# Minibinder variants against ribosomal protein bL17

The binder covers a surface of large ribosomal subunit protein bL17, from the Patescibacteria group, made of strands that expose methionine, valine and isoleucine side chains among charged neighbours. Helices and a largely polar loop complete the site. All structures and binding outcomes here are computed predictions, with no measured affinities behind them.

Target sequence: MKHLQKGRKFGRIRKVRRSLIRSLLNNFIKAEKMVITEAKAKEIRPLIEKMITRAKKNTVSNRRILAKTFVPKQVKKIFEEIAPRYAERHGGYTRIIKLGRRKTGDTSPMAIIEFIK

Starting binder sequence: DKENSPERLLRTIKIMAETVELNPELFKENPASFLDLILEFLRHSDPEVRRKAEEFIKKYMPEEYEEWLKENQ

Predicted complex (target, then binder):
């Protein structure tokens, strides 16, 4: 079995996971929809929704907070395009559509995560 | 029936392709789950769903495509 050292494996897993989550969030803002595992969709959904809620107040402080996660182009899109779209909504900006029908072994269930229209 | 809608499945395949292009690490971590979906679409009654599924597997999973061809000759 690969991944032989337990302690080193845990540290690397956290680092890889954090980098993947940031990438998924930025690409989700760019594409506004994606197919991922259901587990990853459930993980990123609350992060996306918190950031959209925060972005409803277009302040320097909130831009700095989002800039920790999102690249400048996506920060701009969040504040100028996406957050205004949901000004009258309190959460529930995204949905998860399950795609799995039949399992053919150890496959992970897949889903679409997307912004609600 | 609703879940077998050609329009919904074509949209799903399109989003799968866009996802793989933007997030190749997702695909590399779990190619079997993408394959499971696309193999289901290859068996769909709608010819456009089958054609788009074939385009996907041919482009992103060529070894699996060759296996599928052998099984379907």
């Amino acid at each position: 079995m690969k991944h032989l050292q337990k302690g080193r494996k845990f540290g690397r897993i956290r680092k890889v996971r954090r980098s993947l989550i940031r990438s998924l969030l930025n690409n989700f803002i760019k594409a506004e929809k994606m197919v991922i595992t259901e587990a990853k969709a459930k993980e990123i959904r609350p992060l996306i929704e918190k950031m959209i809620t925060r972005a409803k107040k277009n302040t320097v402080s909130n831009r700095r907070i989002l800039a920790k996660t999102f690249v400048p182009k996506q920060v701009k899109k969040i504040f100028e395009e996406i957050a205004p779209r949901y000004a009258e909504r309190h959460g529930g900006y995204t949905r998860i559509i399950k795609l799995g029908r039949r399992k053919t072994g150890d496959t992970s269930p897949m889903a679409i995560i997307e912004f609600i229209k | 029936d609703k879940e077998n809608s050609p329009e919904r499945l074509l949209r799903t395949i399109k989003i799968m392709a866009e996802t793989v292009e933007l997030n190749p690490e997702l695909f590399k971590e779990n190619p079997a789950s993408f394959l499971d979906l696309i193999l289901e679409f290859l068996r769909h009654s709608d010819p456009e769903v089958r054609r788009k599924a074939e385009e996907f597997i041919k482009k992103y999973m060529p070894e699996e495509y060759e296996e599928w061809l052998k099984e379907n000759q």

The binder's first helix lies across the target's strands, its second meets the helical part of the site, and its third runs beside the loop that includes target Leu99 and Thr107. Each step mutates the running best, which at the outset is the starting binder.

## The strands, the loop and the binder's N terminus

Step 1 is Ala32Met, in the binder's third helix, where the alanine only grazes target Thr107. The variant is expected to be a much weaker binder and is dropped. It has no reliable placement on the target, so its contacts are unknown. One possibility is that a long side chain cannot fit between this helix and the target's loop.

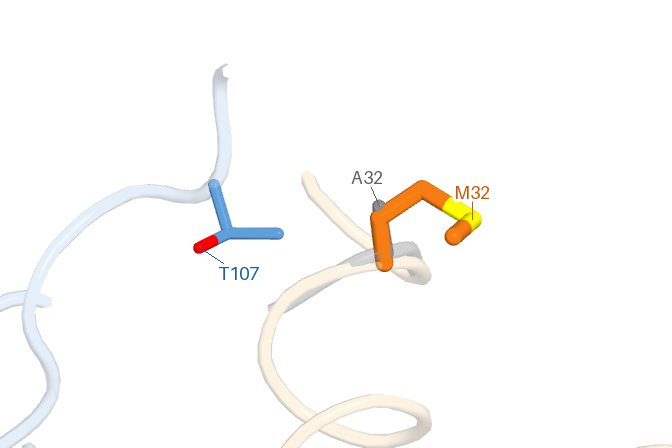
Ala32Met overlaid on the earlier pose near target Thr107, with the old side chain gray, the new one orange and target residues blue. Here and below, any dashes link polar atoms that lie close in one sampled model; only those that persist from model to model count as bonds in the text.

Step 2, Thr19Tyr, changes a first-helix threonine that rests against target Met34 and Val35 and hydrogen-bonds to the Val35 backbone. Predicted binding is greatly reduced, and the threonine stays. The modelled complex is too uncertain to read. Tyrosine also has a hydroxyl, but carries it at the far end of a ring, probably well past the point where it could make the same bond.

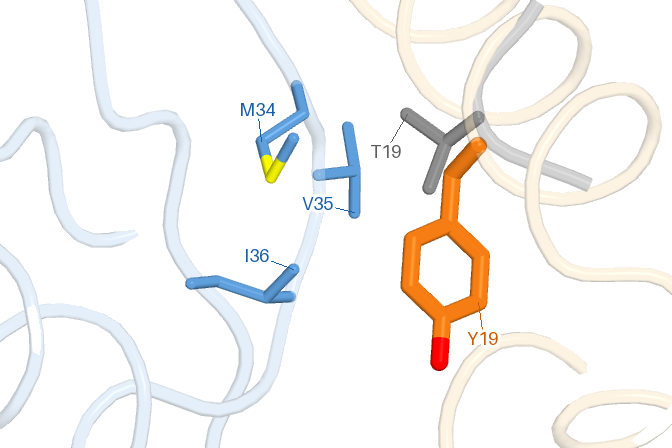
Thr19Tyr on the earlier pose, beside target Met34, Val35 and Ile36.

In step 3, Glu3Trp replaces a residue near the binder's N terminus that has no persistent contact with the target. The variant ranks worse and is set aside. No dependable binding mode emerges, and the starting contacts do not explain the loss.

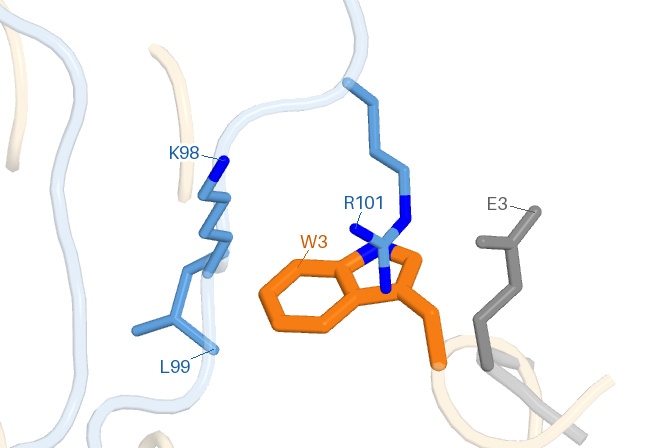
Glu3Trp on the earlier pose, with target Lys98, Leu99 and Arg101.

Step 4 combines two mutations, Glu29Met/Ser33His. Binder Glu29 forms a salt bridge with target Lys40, while binder Ser33 hydrogen-bonds to the backbone of target Ser108 and touches target Met110. The pair is predicted to be very damaging and is not kept. The binder's position is unresolved. Methionine cannot supply the charge, and histidine may be too large to sit against the loop backbone, but either change or both could be responsible.

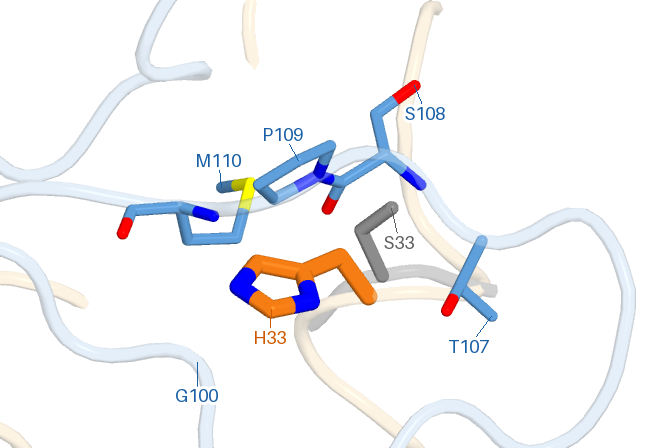
Ser33His on the earlier pose, among target Thr107, Ser108, Pro109 and Met110.

Step 5, Ala32Lys, returns to the alanine that lightly brushes target Thr107. It ranks far worse, leaving the starting binder as the running best. No trustworthy complex is obtained. Since neutral methionine and charged lysine fare alike, their length is a more plausible cause than their charge. A residue with little contact may still have little room around it.

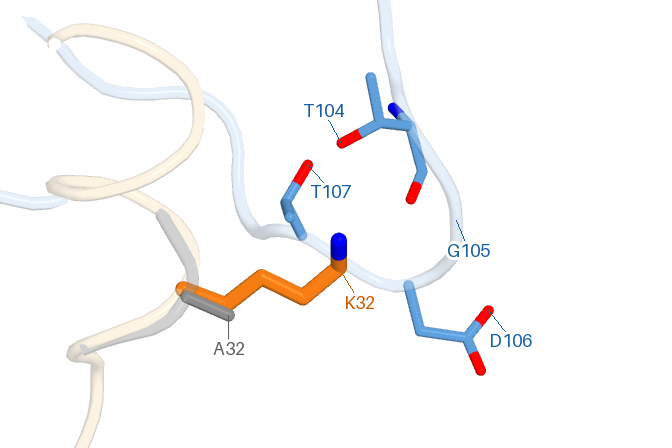
Ala32Lys on the earlier pose, next to the target loop from Thr104 to Thr107.

## The first helix and its neighbours

Step 6 is Ile15Glu/Leu26Trp. Binder Ile15 nestles among target Lys33, Met34, Val35 and Ile112, and binder Leu26, in the second helix, lies against target Leu24, Ile36 and Lys40. The result is expected to be a far weaker binder, and both mutations are discarded. Their contacts cannot be assigned. A charge enters one largely nonpolar patch and a bulky ring enters another, so there are two likely penalties that this step cannot separate.

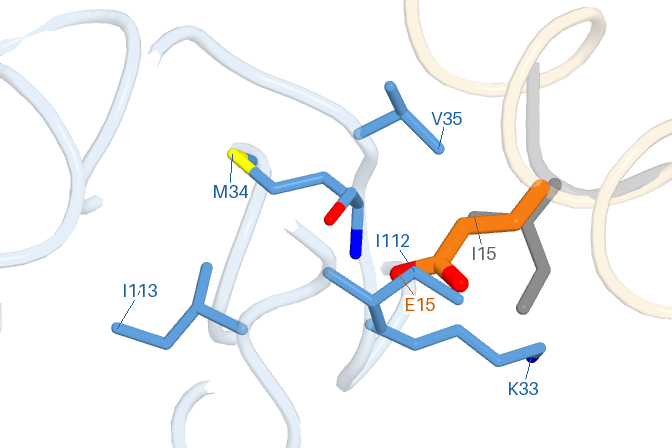
Ile15Glu on the earlier pose, facing target Lys33, Met34, Val35 and Ile112.

Step 7 makes Leu22Gln/Asp36Thr. Binder Leu22 leans on target Asn27 and Lys30, and its backbone hydrogen-bonds to that asparagine. Binder Asp36 sits against target Thr104 and Thr107. Predicted binding is reduced, so the running best stands. With no firm model of the complex, the cause is open: glutamine may pack less well than leucine, or the branched threonine may suit the third helix and the adjacent target loop less well than aspartate.

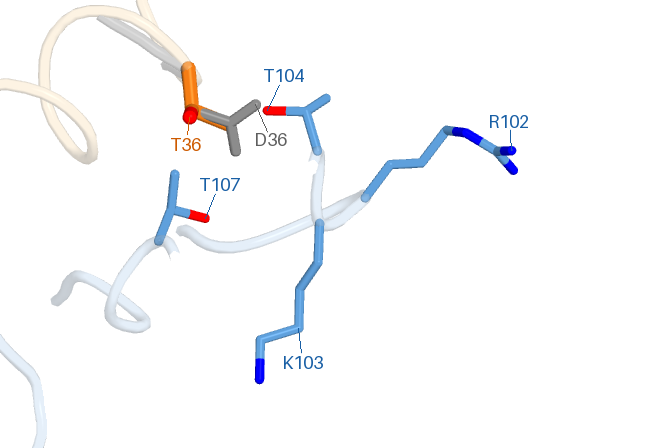
Asp36Thr on the earlier pose, near target Arg102, Lys103, Thr104 and Thr107.

In step 8, Thr19Val alters the threonine that touches target Met34 and bonds to the backbone of target Val35. The mutation is predicted to be highly damaging and is not carried forward. The variant cannot be placed with confidence, but the chemistry is informative. Valine has nearly the shape of threonine, with a methyl in place of the hydroxyl. Bulk alone therefore seems unable to explain both this result and the tyrosine one, whereas a lost hydrogen bond fits both.

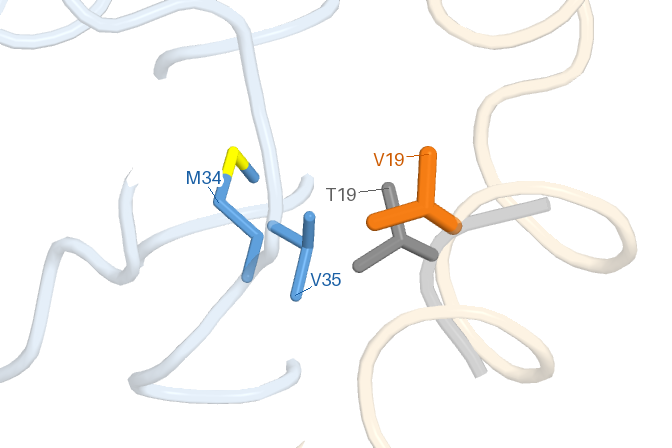
Thr19Val on the earlier pose, against target Met34 and Val35.

## The margins near target Leu99 and Leu20

Step 9, Phe41Tyr, adds a hydroxyl to a third-helix ring that makes no consistent contact with the target. The variant ranks far better and becomes the running best. Binder Tyr41 makes only glancing contact with target Leu99, too little to explain so large a change. The hydroxyl may suit a partly exposed site or help settle the binder's helices in their bound arrangement.

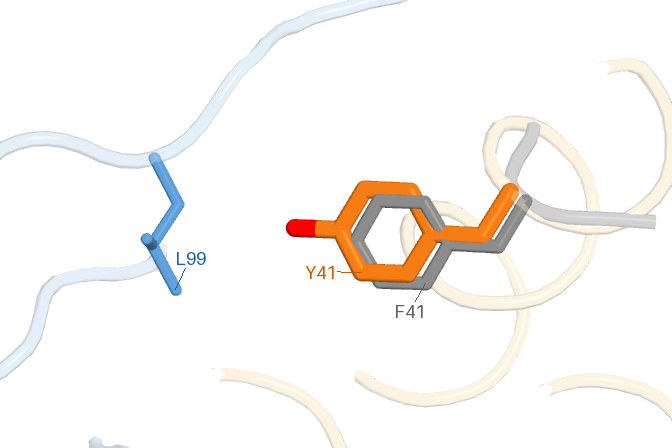
Phe41Tyr beside target Leu99.

Step 10 adds Glu25His to the Tyr41 design. The glutamate, in the second helix, just reaches target Leu20. Predicted binding is sharply reduced, and Glu25 is retained. The variant has no well-defined pose, and the faint original contact does not account for that. The target is rich in lysine and arginine, so losing a negative charge might matter, as might histidine's lower tendency to form a helix.

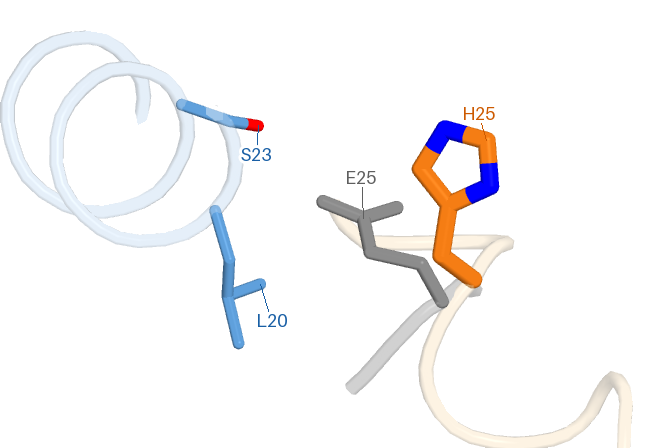
Glu25His on the earlier pose, near target Leu20 and Ser23.

## The strand face and the binder's first residue

Step 11 makes Ile15Glu alone, at the isoleucine surrounded by target Lys33, Met34, Val35 and Ile112. This variant is expected to be a much weaker binder than the running best and is dropped. Its interface cannot be read reliably. Burying a carboxylate against nonpolar side chains probably costs more than the nearby lysine can repay. This mutation could thus have been enough to cause the result of step 6, while the effect of Leu26Trp remains unknown.

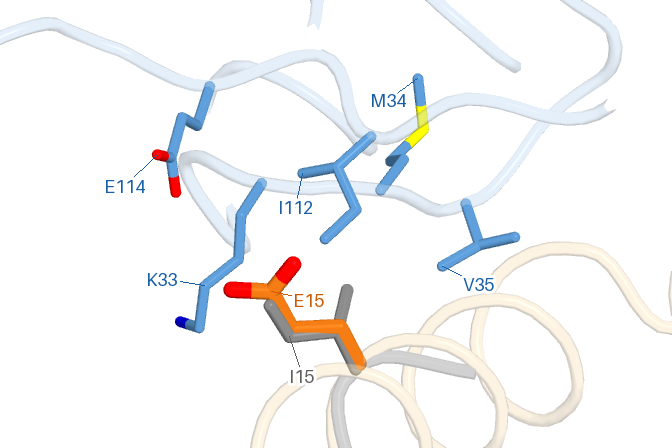
Ile15Glu on the earlier pose, with target Lys33, Met34, Val35, Ile112 and Glu114.

Step 12 is Thr19Phe. In the running best, the threonine still hydrogen-bonds to the backbone of target Val35. The variant ranks far worse and is not kept. No convincing bound arrangement is found. Tyrosine, valine and phenylalanine all lack a hydroxyl close to the main chain, which suggests that this feature is what the position needs. The two rings may add crowding as well.

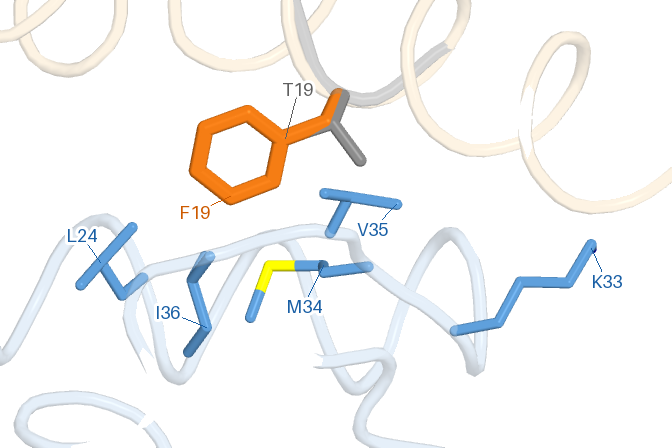
Thr19Phe on the earlier pose, among target Leu24, Met34, Val35 and Ile36.

In step 13, Asp1Tyr changes the binder's first residue, which has no lasting contact with the target. Predicted binding is essentially unchanged, and the running best keeps its aspartate. The tyrosine finds no regular partner either, as might be expected at a chain end facing solvent.

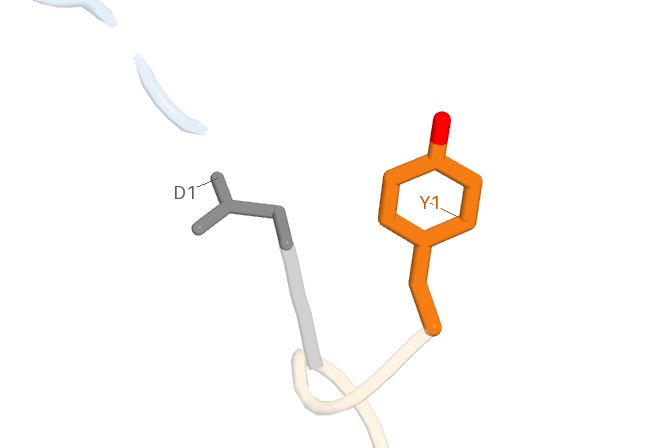
Asp1Tyr with the old binder overlaid on the new pose, and no target residue near enough to draw.

Step 14, Phe34Ile, replaces a third-helix ring that lies against target Met110. It is predicted to be severely damaging, so the phenylalanine stays. The model leaves the binder's placement uncertain. Both residues are hydrophobic, so shape is the likelier issue: a flat aromatic face pairs well with methionine, and the shorter, branched isoleucine may leave a gap at the interface or within the binder.

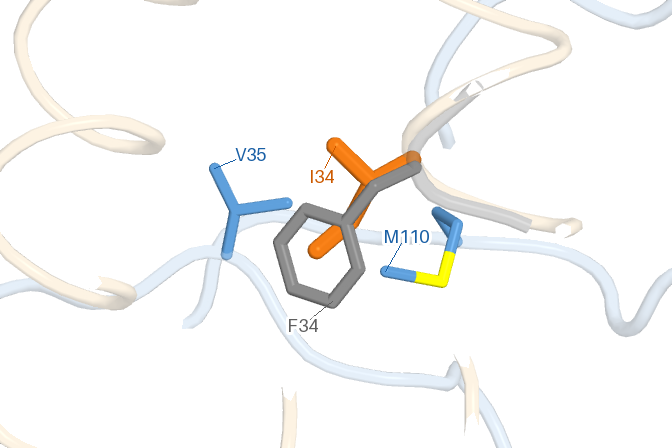
Phe34Ile on the earlier pose, with target Val35 and Met110.

## Along the first helix and the connecting loops

Step 15 is Thr12Ala, at a first-helix threonine that contacts target Leu99 and Ile112 in the running best. Predicted binding is improved, and Ala12 is carried forward with Tyr41. The alanine still sits against target Leu99, although the Ile112 contact is absent from this model. Removing a hydroxyl from a nonpolar patch may help, and alanine also favors a helix more than threonine does. Unlike binder Thr19, this threonine has no hydrogen bond to the target to lose.

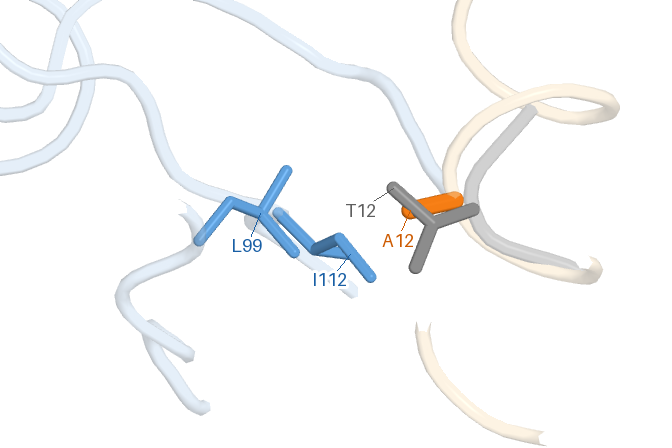
Thr12Ala beside target Leu99 and Ile112.

Step 16, Asn23Tyr, falls in the loop after the binder's first helix, where the asparagine both touches and hydrogen-bonds to target Asn27. The variant ranks much worse and is set aside. The tyrosine spreads over target Ser23, Leu24 and Asn27, but the hydrogen bond is gone, as is the one from the backbone of binder Leu22 to target Asn27. The ring seems to disturb a small polar network, and its broader packing apparently does not compensate.

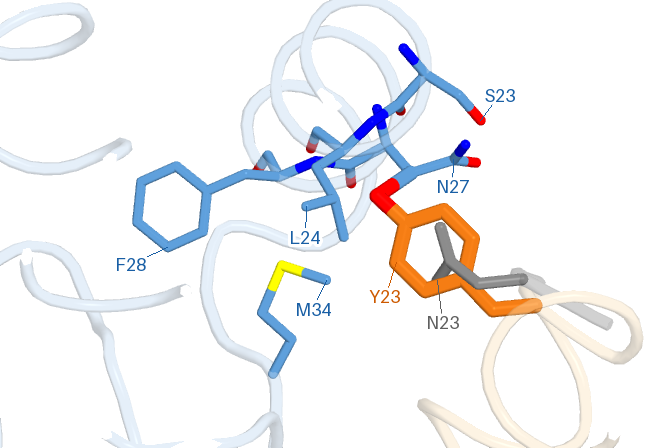
Asn23Tyr with target Ser23, Leu24, Asn27, Phe28 and Met34.

Step 17 makes Arg8Val/Asn30Asp. Binder Arg8, in the first helix, rests on target Ile97, and binder Asn30, in the loop before the third helix, only skims target Thr37 in the running best. The pair is predicted to be advantageous, and both mutations are kept. Val8 has slight contact with target Ile97, Asp30 has equally little with target Thr37, and binder Ala12 now reaches target Ile112. Both mutations make the binder more negative, which may suit this basic target, and the smaller valine may let the helix settle differently. Neither can be credited alone.

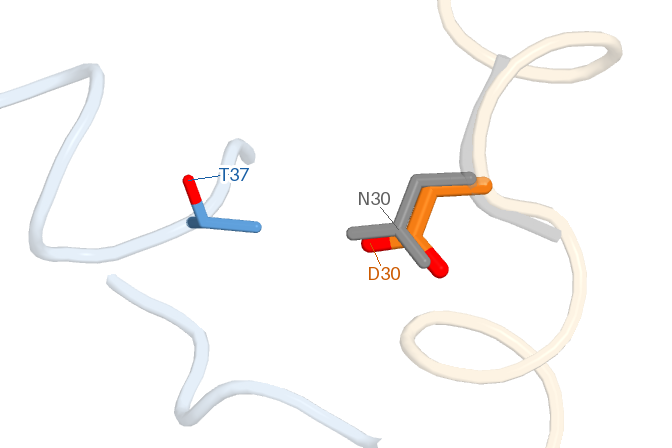
Asn30Asp near target Thr37.

## The whole interface

The best design overall carries Arg8Val/Thr12Ala/Asn30Asp/Phe41Tyr. It is expected to be a much stronger binder than the starting design, and its interface is modelled with confidence.

Final binder sequence: DKENSPEVLLRAIKIMAETVELNPELFKEDPASFLDLILEYLRHSDPEVRRKAEEFIKKYMPEEYEEWLKENQ

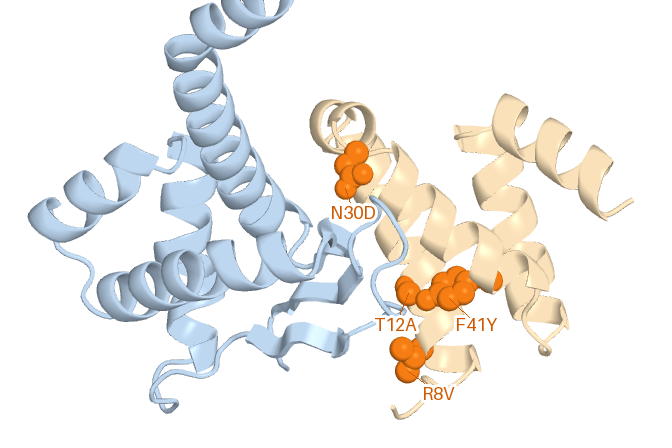
The final complex, with the target pale blue, the binder pale orange and the side chains that differ from the start shown as orange spheres.

The predictions favor a nonpolar centre over the target's strands and Leu99. Binder Ile15 covers the patch around target Val35 and Ile112, supported by binder Met16 and a small residue, alanine, at position 12. An aromatic ring at binder position 34 meets target Met110. Binder Leu37 and Leu26 extend the packing toward target Leu99 and Leu24 respectively, though neither is varied alone.

Short polar side chains are favored where they make close hydrogen bonds: binder Thr19 to the backbone of target Val35, and binder Asn23 to target Asn27. The bond from binder Ser33 to the backbone of target Ser108 and the salt bridge from binder Glu29 to target Lys40 are tested only together. Further salt bridges, from binder Arg11 to target Glu114 and from binder Glu18 to target Lys33, appear in the model but are untested. At the binder's margins, the predictions prefer tyrosine at 41, alanine at 32, glutamates at 3 and 25, and Val8 with Asp30 as a pair.

They argue against a negative charge at binder position 15, loss of the threonine hydroxyl at 19, a large ring at 23, long side chains at 32 and isoleucine in place of the ring at 34. Sparse contact does not make a position free to change, since mutations at binder positions 25, 32 and 41 all shift predicted binding greatly.